Designing an antibody Fv against a SAF domain-containing protein

The binder covers a surface made of two strand segments and the loops around them. One segment presents its backbone for hydrogen bonding, the other carries a glutamate, and a leucine sits in a neighbouring loop. The target is a SAF domain-containing protein from a marine sediment metagenome, and the sequence may be just one domain of it.

Target sequence: MPQVTEQVTFAQRLEPLQGLKLEEAVPIDGRVISALFNFPDGCYDPATGNYLVSMAVGHGSKQICPSADMLGLNNATPVFPVNQVVKANDILWAVMENADGLNPHGVSIIVTIVG

Starting binder: VH: QVQLVQSGAEVKKPGSSVKVSCKASGYSVTSWYIHWVRQAPGQGLEWIGYINPLTGRKEYNQKFKDKATITADESTNTAYMELSSLRSEDTAVYYCARFDRDTSYWGQGTLVTVSS VL: DIQMTQSPSTLSASVGDRVTITCSASSSVKAVHWYQQKPGKAPKLLIYTTSNLASGVPARFSGSGSGTEFTLTISSLQPDDFATYYCHQISSTSGTFGQGTKVEVK

A model of the two together, with the target as the first chain:
């Protein structure tokens, strides 16, 4: 039988000093095989040495990418391999925060599921 | 609509602790950072720290990192600040605040008086 | 931590005077905010992001600056403007206020 590929997208304009948890239903039975994170330019503060946007994605009660803490980068769109079995209508979630006191940042996470 | 309502004034002895509450209404406390700021009598504003109630991420002014503990409780929509080992110089009005890009929301302030 | 230093600490002025308050940061910041505080009340936002008037703030207030040097100006002081003014910066690790400038009746 042909392999089915579906994507779940979390996209958000994070306001200054905002944290959000977003939830989406898994569309098919299968396995999460990757997570892509998009960090725009401007997400690094050279005065503090800190990344300003932090993101993570999970399935139910488990954080699946990164496996611990939160991912913070600047001007980057990394793709990470994931191996997480999922069923249709399970909850995928994204946690996103913007520690920038001045600027909003447009960010996204794309989760790829094969079934 | 957005309001921050703080617990009432406290009188404490040196060496004791106090926990000030800051209840948010008109929004979910998990959606925005909460800051704590104090003002001693006749003095300026001092930033104590903040919490992101969604993630538990905290930052403290170095001056207060061994004095203050900032927490939040999503189920009651409330942020807290606990001050330990109180001294007379900790007498101040303590504010919680939310700083948006173009507006700010302040609690009414909580007077903590430390005297023997 | 970034330190914010205001000048002057106290300023005596008369109604109608032009008032200028400065704020110096210990290292470069992208912007500052200005607050007004009257006795017994929480601070009120006047200027956000260096130069933008907050809602309901009279046009006699203005802000400018960049880098480490920022200025609040009151073009013609009014009786309601006798108060203490604070500059403020927010970063991922701090939310520092200046020590304040008291504007009082001459």
């Amino acid at each position: 039988m042909p392999q089915v590929t579906e994507q779940v997208t979390f996209a958000q304009r994070l306001e200054p000093l905002q944290g959000l948890k977003l939830e989406e239903a898994v569309p098919i039975d299968g396995r999460v095989i990757s997570a892509l994170f998009n960090f725009p330019d401007g997400c690094y503060d050279p005065a503090t040495g800190n990344y300003l946007v932090s993101m993570a994605v999970g399935h139910g009660s488990k954080q699946i990418c990164p496996s611990a803490d939160m991912l913070g980068l600047n001007n980057a769109t990394p793709v990470f391999p994931v191996n997480q079995v999922v069923k249709a209508n399970d909850i995928l979630w994204a946690v996103m925060e913007n520690a920038d006191g001045l600027n909003p940042h447009g960010v996204s996470i794309i989760v790829t599921i094969v079934g | 609509q957005v309001q921050l309502v703080q617990s009432g004034a406290e009188v404490k002895k040196p060496g004791s602790s106090v926990k000030v509450s800051c209840k948010a209404s008109g929004y979910s406390v998990t959606s925005w950072y909460i800051h704590w700021v104090r003002q001693a009598p006749g003095q300026g504003l001092e930033w104590i720290g903040y919490i992101n109630p969604l993630t538990g991420r905290k930052e403290y002014n170095q001056k207060f990192k061994d004095k203050a503990t900032i927490t939040a409780d999503e189920s009651t929509n409330t942020a807290y600040m606990e001050l330990s080992s109180l001294r007379s110089e900790d007498t101040a009005v303590y504010y919680c605040a939310r700083f948006d890009r173009d507006t700010s929301y302040w609690g009414q302030g909580t007077l903590v008086t430390v005297s023997s | 931590d970034i330190q914010m230093t205001q000048s002057p600490s106290t300023l005596s002025a008369s109604v109608g005077d032009r008032v200028t308050i400065t704020c110096s940061a210990s290292s470069s910041v992208k912007a500052v905010h200005w607050y007004q505080q009257k006795p017994g009340k929480a601070p009120k936002l006047l200027i956000y992001t260096t130069s933008n008037l907050a809602s309901g703030v009279p046009a006699r207030f203005s802000g400018s600056g960049s880098g480490t040097e920022f200025t609040l100006t009151i073009s013609s002081l009014q009786p309601d403007d006798f108060a203490t003014y604070y500059c403020h910066q927010i970063s991922s690790t701090s939310g520092t206020f200046g020590q304040g400038t008291k504007v009082e009746v001459k």

Every structure and binding outcome described here comes from computation, not measurement. Heavy-chain residues carry the prefix H:, light-chain residues carry L:, and target residues have no prefix. Numbering runs sequentially along each chain and follows no antibody scheme.

In the starting model, CDR-H1 lies along target residues E15 to G19, with H:S31 and H:Y33 making backbone-to-backbone hydrogen bonds to G19 and L17. CDR-H2 gathers around E97 and reaches over to L20 and V95. The light chain covers L17, G101 and L102 and extends to T48 and N50. Each mutant is built on the best design so far, called the reference, and compared with it. The starting binder is the first reference.

1. The first mutant combines H:N52D and H:T55F in CDR-H2. Both original residues hydrogen-bond to E97, and the threonine also rests against it. The pair is predicted to weaken binding greatly. No reliable bound structure emerges, so there are no new contacts to inspect. Aspartate would put a negative charge beside the glutamate, and phenylalanine replaces a hydroxyl with a bulky ring. Either could spoil the polar surroundings of E97.

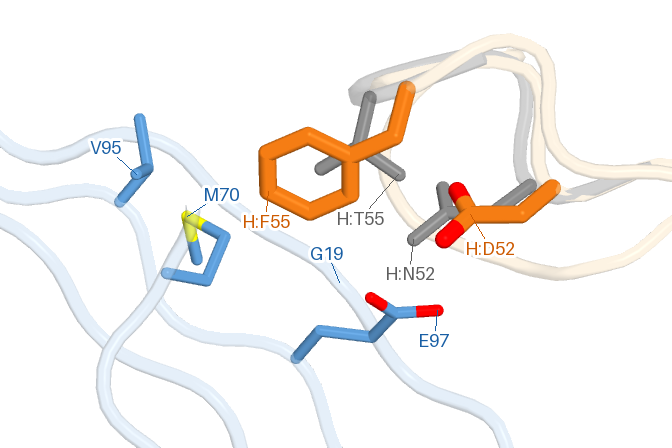
H:N52D and H:T55F near G19, M70, V95 and E97, with old side chains in gray, new ones in orange and target residues in blue. Only one of the repeated predictions is pictured each time, with dashes for its possible hydrogen bonds; the text follows the consensus of the predictions, so the two can differ.

2. The edit L:K30D replaces a CDR-L1 lysine that lies against L102. Should the binder carry it, affinity for the target is expected to fall. The prediction does not settle on a binding mode. Lysine has a long hydrocarbon stem that can cover a leucine, and aspartate may be too short to do the same.

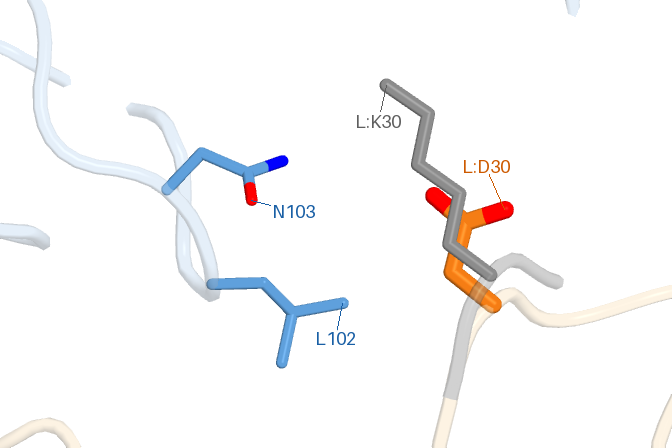
L:K30D beside target residues L102 and N103.

3. This mutant pairs H:T30D with L:K30H. The threonine, in CDR-H1, only grazes G19, while the lysine contacts L102. Model output for the pair: severely impaired binding to the target. The placement of the binder is again uncertain. A rigid histidine ring may fit L102 less well than a flexible chain, but the added heavy-chain charge could also be responsible.

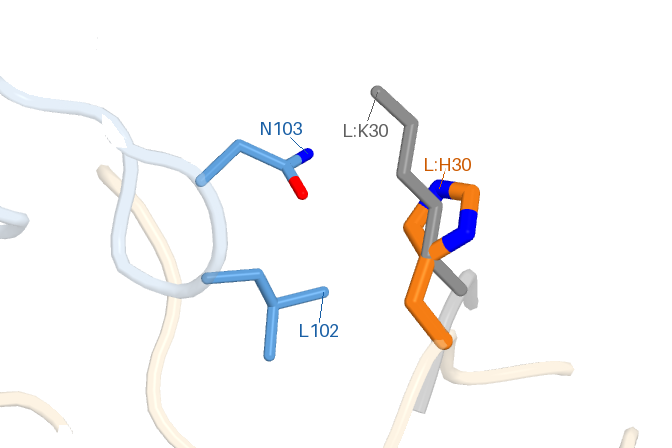
L:K30H with L102 and N103 of the target.

4. Next come H:L54M and L:S91V. The CDR-H2 leucine nestles against G19, L20 and V95, and the CDR-L3 serine brushes T48 and A99. In the presence of both edits, predicted binding appears sharply diminished. There is no dependable complex to examine. Methionine keeps the hydrophobic character but gives up leucine's branched shape, while valine adds bulk and removes a hydroxyl. This mutant cannot tell us which matters.

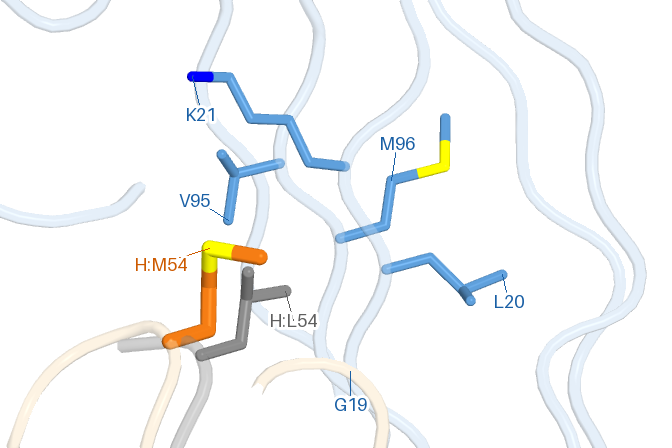
H:L54M among target residues G19, L20, K21, V95 and M96.

5. The edits H:N52H and H:L54F put two rings into CDR-H2, replacing the asparagine bonded to E97 and the leucine on the G19, L20 and V95 patch. Together they are predicted to weaken binding substantially, and the model cannot place the binder with confidence. Crowding is a plausible cause, since both new side chains are larger and stiffer than the old ones.

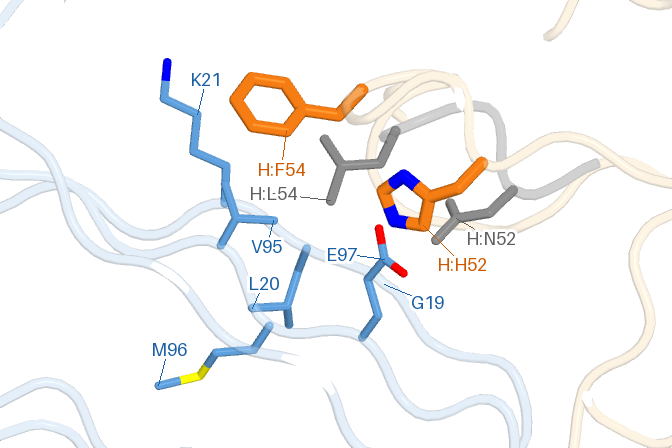
H:N52H and H:L54F near G19, L20, V95 and E97.

6. The edit L:I90E changes a CDR-L3 isoleucine that sits against L17 and G101. Should the binder carry this glutamate, its computed affinity will fall steeply. No trustworthy pose is found. A carboxylate is costly to remove from water, and a leucine and a glycine offer no charge to compensate, so this site probably needs a nonpolar side chain.

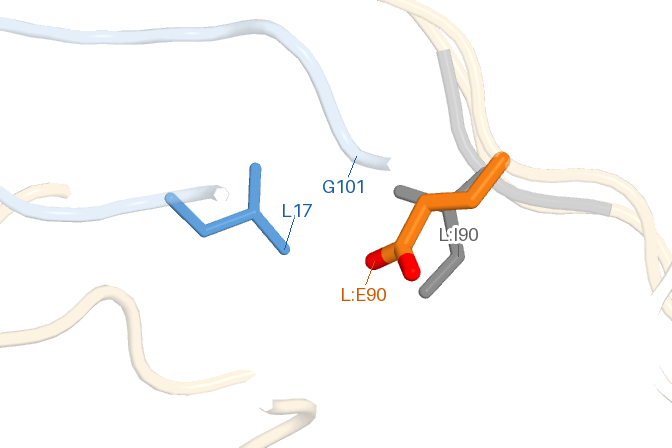
L:I90E with target residues L17 and G101.

7. Here H:L54Y accompanies H:T55N. The leucine covers G19, L20 and V95, and the threonine both touches and hydrogen-bonds to E97. Model output for this combination: strongly impaired binding to the target. The bound geometry is unresolved. Tyrosine may be too large for the leucine's place, and asparagine, though still a hydrogen-bond donor, presents its donor at a different distance from the backbone. The starting binder remains the reference.

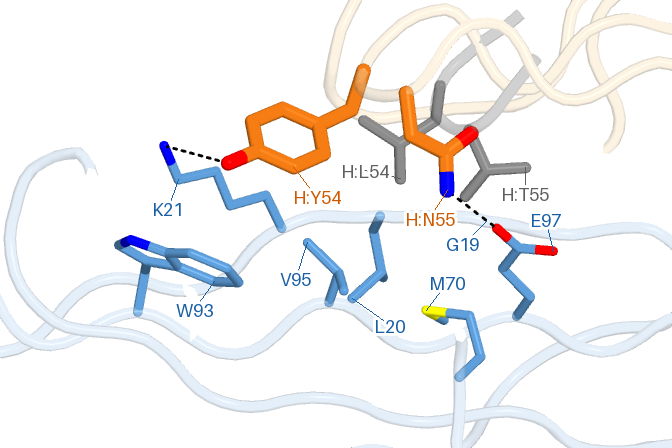
H:L54Y and H:T55N near G19, L20, M70, V95 and E97.

8. This mutant carries L:K30E and L:G95A. The lysine lies against L102, and the CDR-L3 glycine has no persistent contact with the target. In the presence of these edits, modelled binding appears greatly enhanced, and the mutant becomes the reference. L:E30 keeps the L102 contact and adds a hydrogen bond to N103, while L:A95 stays off the target. Glutamate is one methylene longer than the aspartate of mutant 2, which may let it cover the leucine and reach the asparagine at once. However, alanine could help by restraining its loop, so the gain belongs to the pair.

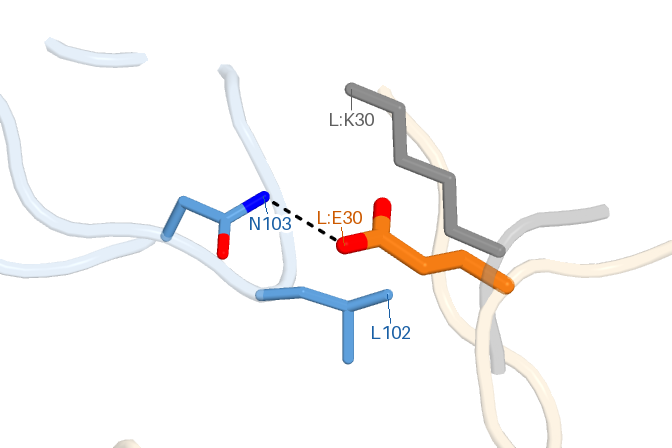
L:K30E next to L102 and N103.

9. The edits are H:T30Y and L:E30M. The threonine skims G19, and the glutamate engages both L102 and N103. This pair is predicted to weaken binding markedly. H:Y30 still only skims G19, and L:M30 keeps the L102 contact but loses the bond to N103. H:Y33 and H:N52 settle closer against E97, evidently without making up the difference. The result fits a role for the N103 hydrogen bond, although the tyrosine may share the blame.

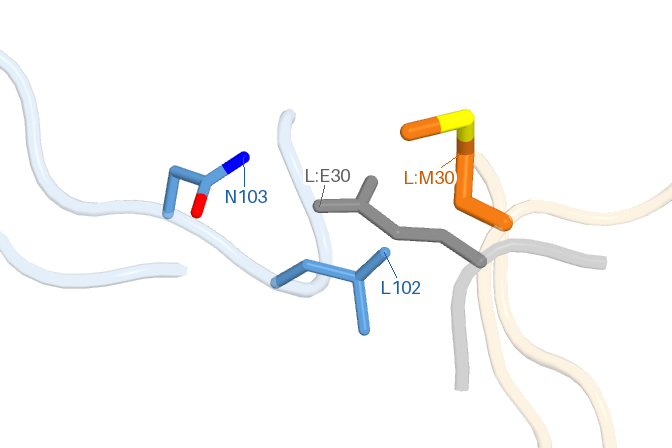
L:E30M shown with L102 and N103.

10. The edit H:S31D alters the CDR-H1 serine whose backbone bonds to that of G19. Should the binder carry it, affinity for the target is expected to rise, and this mutant takes over as the reference. The backbone bond survives, and the aspartate now also leans on L20. With only one edit, the credit is clear. The extra contact is the likely reason, since no salt bridge appears for the new charge.

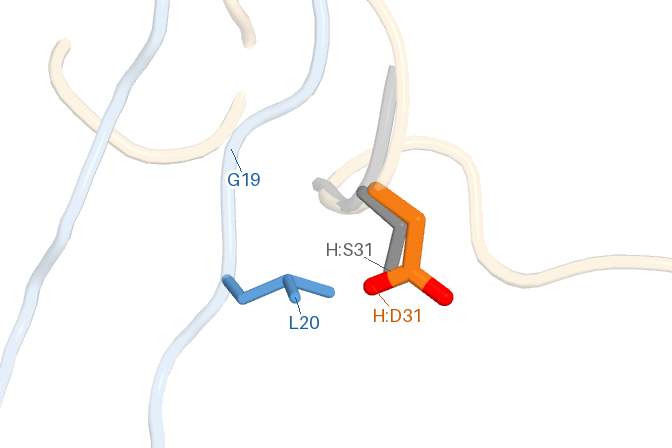
H:S31D alongside target residues G19 and L20.

11. The edit L:T49V swaps a hydroxyl for a methyl group on a CDR-L2 residue at the fringe of L102. Model output for this edit: essentially unaltered binding to the target. The valine is just as peripheral, and a new hydrogen bond from H:R101 to the L102 backbone brings no evident benefit. Side chains of nearly the same shape seem interchangeable at so light a contact. The reference stays as it is.

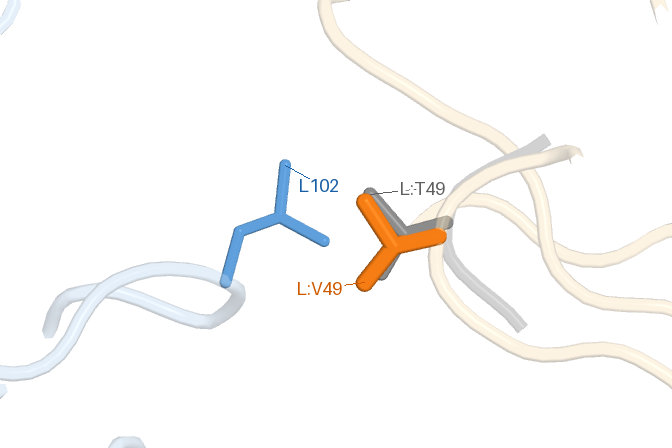
L:T49V near target residue L102.

12. The edit H:F99S shrinks a CDR-H3 phenylalanine that makes only glancing contact with L17. In its presence, predicted binding appears diminished. The serine grazes P16 instead, and the neighbours rearrange: H:H35 meets L17 and H:Y33 meets Q18, but L:I90 loses its hold on L17. H:R101 also comes near the like-charged R13. The ring probably supports the residues around it, which shows how a side chain can matter with little direct contact.

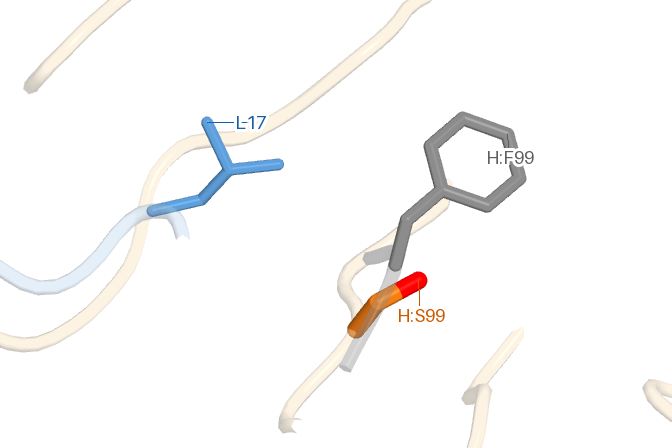
H:F99S with target residue L17.

13. The edit H:L54A trims the leucine on G19, L20 and V95 to a methyl group. It is predicted to weaken binding drastically, and no credible complex results. This is the first change at the position to be made alone, so it shows that the model depends on this side chain. Alanine presumably leaves the patch uncovered. The earlier methionine and aromatic mutants suggest that shape counts as well, though each carried a second edit.

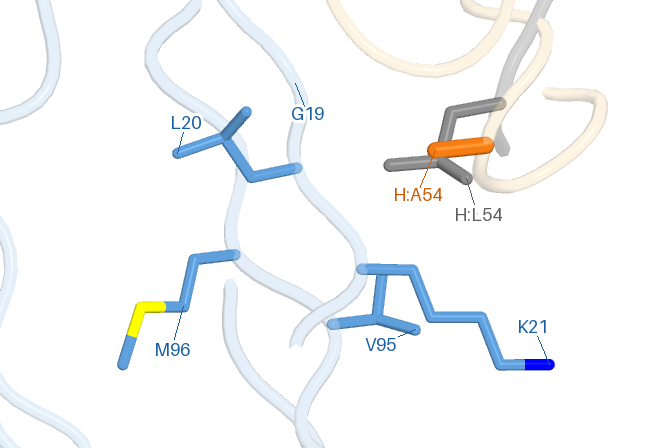
H:L54A facing G19, L20, K21, V95 and M96.

14. This mutant combines H:S28N and H:Y33F in CDR-H1. The serine has no lasting target contact. The tyrosine bonds backbone to backbone with L17, lies against L17 and A99, and hydrogen-bonds to E97. Should the binder carry both edits, its computed affinity will rise, which makes this the new reference. H:N28 remains off the target. H:F33 gives up the bond to E97 but rests against that residue and keeps the other contacts, while H:T55 gains contact with M70. The hydroxyl may be dispensable because H:N52, H:T55 and H:R57 already satisfy the glutamate. Neither edit is tested alone, so they share the credit.

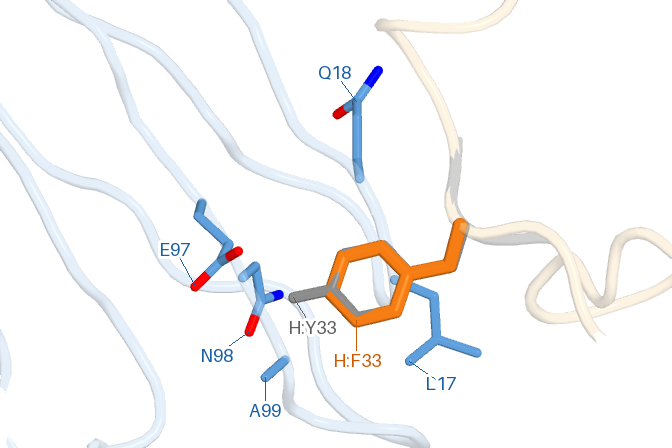
H:Y33F among L17, Q18, E97, N98 and A99.

15. The edits H:N52H and H:L54M replace the asparagine bonded to E97 and the leucine on G19, L20 and V95. In their presence, modelled binding appears much diminished. The histidine touches E97 and G19, but its hydrogen bond goes to the G19 backbone instead of the glutamate. The methionine contacts L20, K21 and V95 and leaves G19. H:W32 gains contact with L17, while H:R57 and L:S92 both lose A99. The new contacts apparently do not repay the disturbance around E97 and A99.

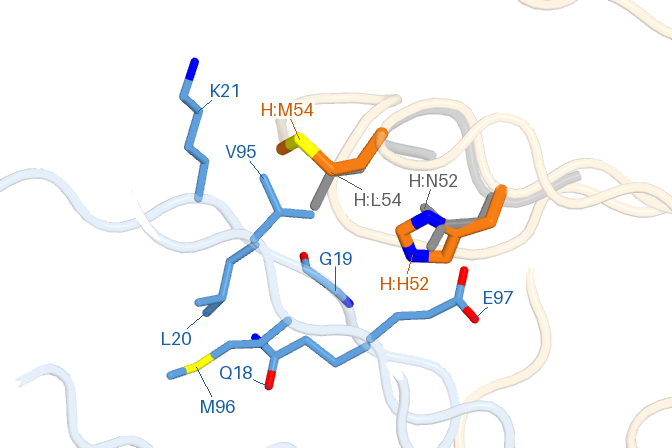
H:N52H and H:L54M near G19, L20, K21, V95 and E97.

The best design overall is mutant 14, which carries H:S28N, H:S31D, H:Y33F, L:K30E and L:G95A. It is predicted to bind far better than the starting binder, and its interface is modelled with confidence.

Final binder: VH: QVQLVQSGAEVKKPGSSVKVSCKASGYNVTDWFIHWVRQAPGQGLEWIGYINPLTGRKEYNQKFKDKATITADESTNTAYMELSSLRSEDTAVYYCARFDRDTSYWGQGTLVTVSS VL: DIQMTQSPSTLSASVGDRVTITCSASSSVEAVHWYQQKPGKAPKLLIYTTSNLASGVPARFSGSGSGTEFTLTISSLQPDDFATYYCHQISSTSATFGQGTKVEVK

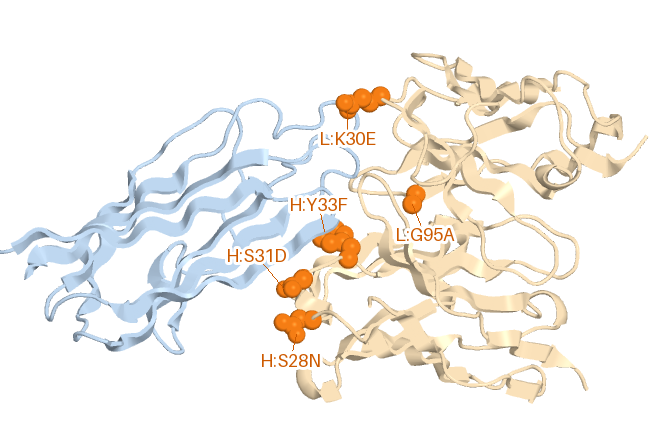
The whole final complex, with the target in pale blue, the binder in pale orange and the side chains that differ from the start as orange spheres.

For this target, the predictions favor a CDR-H1 that pairs its backbone with L17 and G19, with aspartate at H:31 against L20 and an aromatic ring at H:33 over L17, E97 and A99. They favor surrounding E97 with hydrogen-bond donors at H:N52 and H:T55 and a salt bridge from H:R57. The nonpolar sites suit leucine at H:54, on G19, L20 and V95, and isoleucine at L:90, on L17 and G101, with H:F99 as likely support. At L:30 they favor glutamate, which spans L102 and N103 and is best kept with its companion L:A95.

The single edits argue against a short acid at L:30, a charge at L:90, and small side chains at H:54 or H:99. With less certainty, the paired edits argue against an acid or a ring at H:52, replacing the threonine at H:55, and methionine or an aromatic residue at H:54.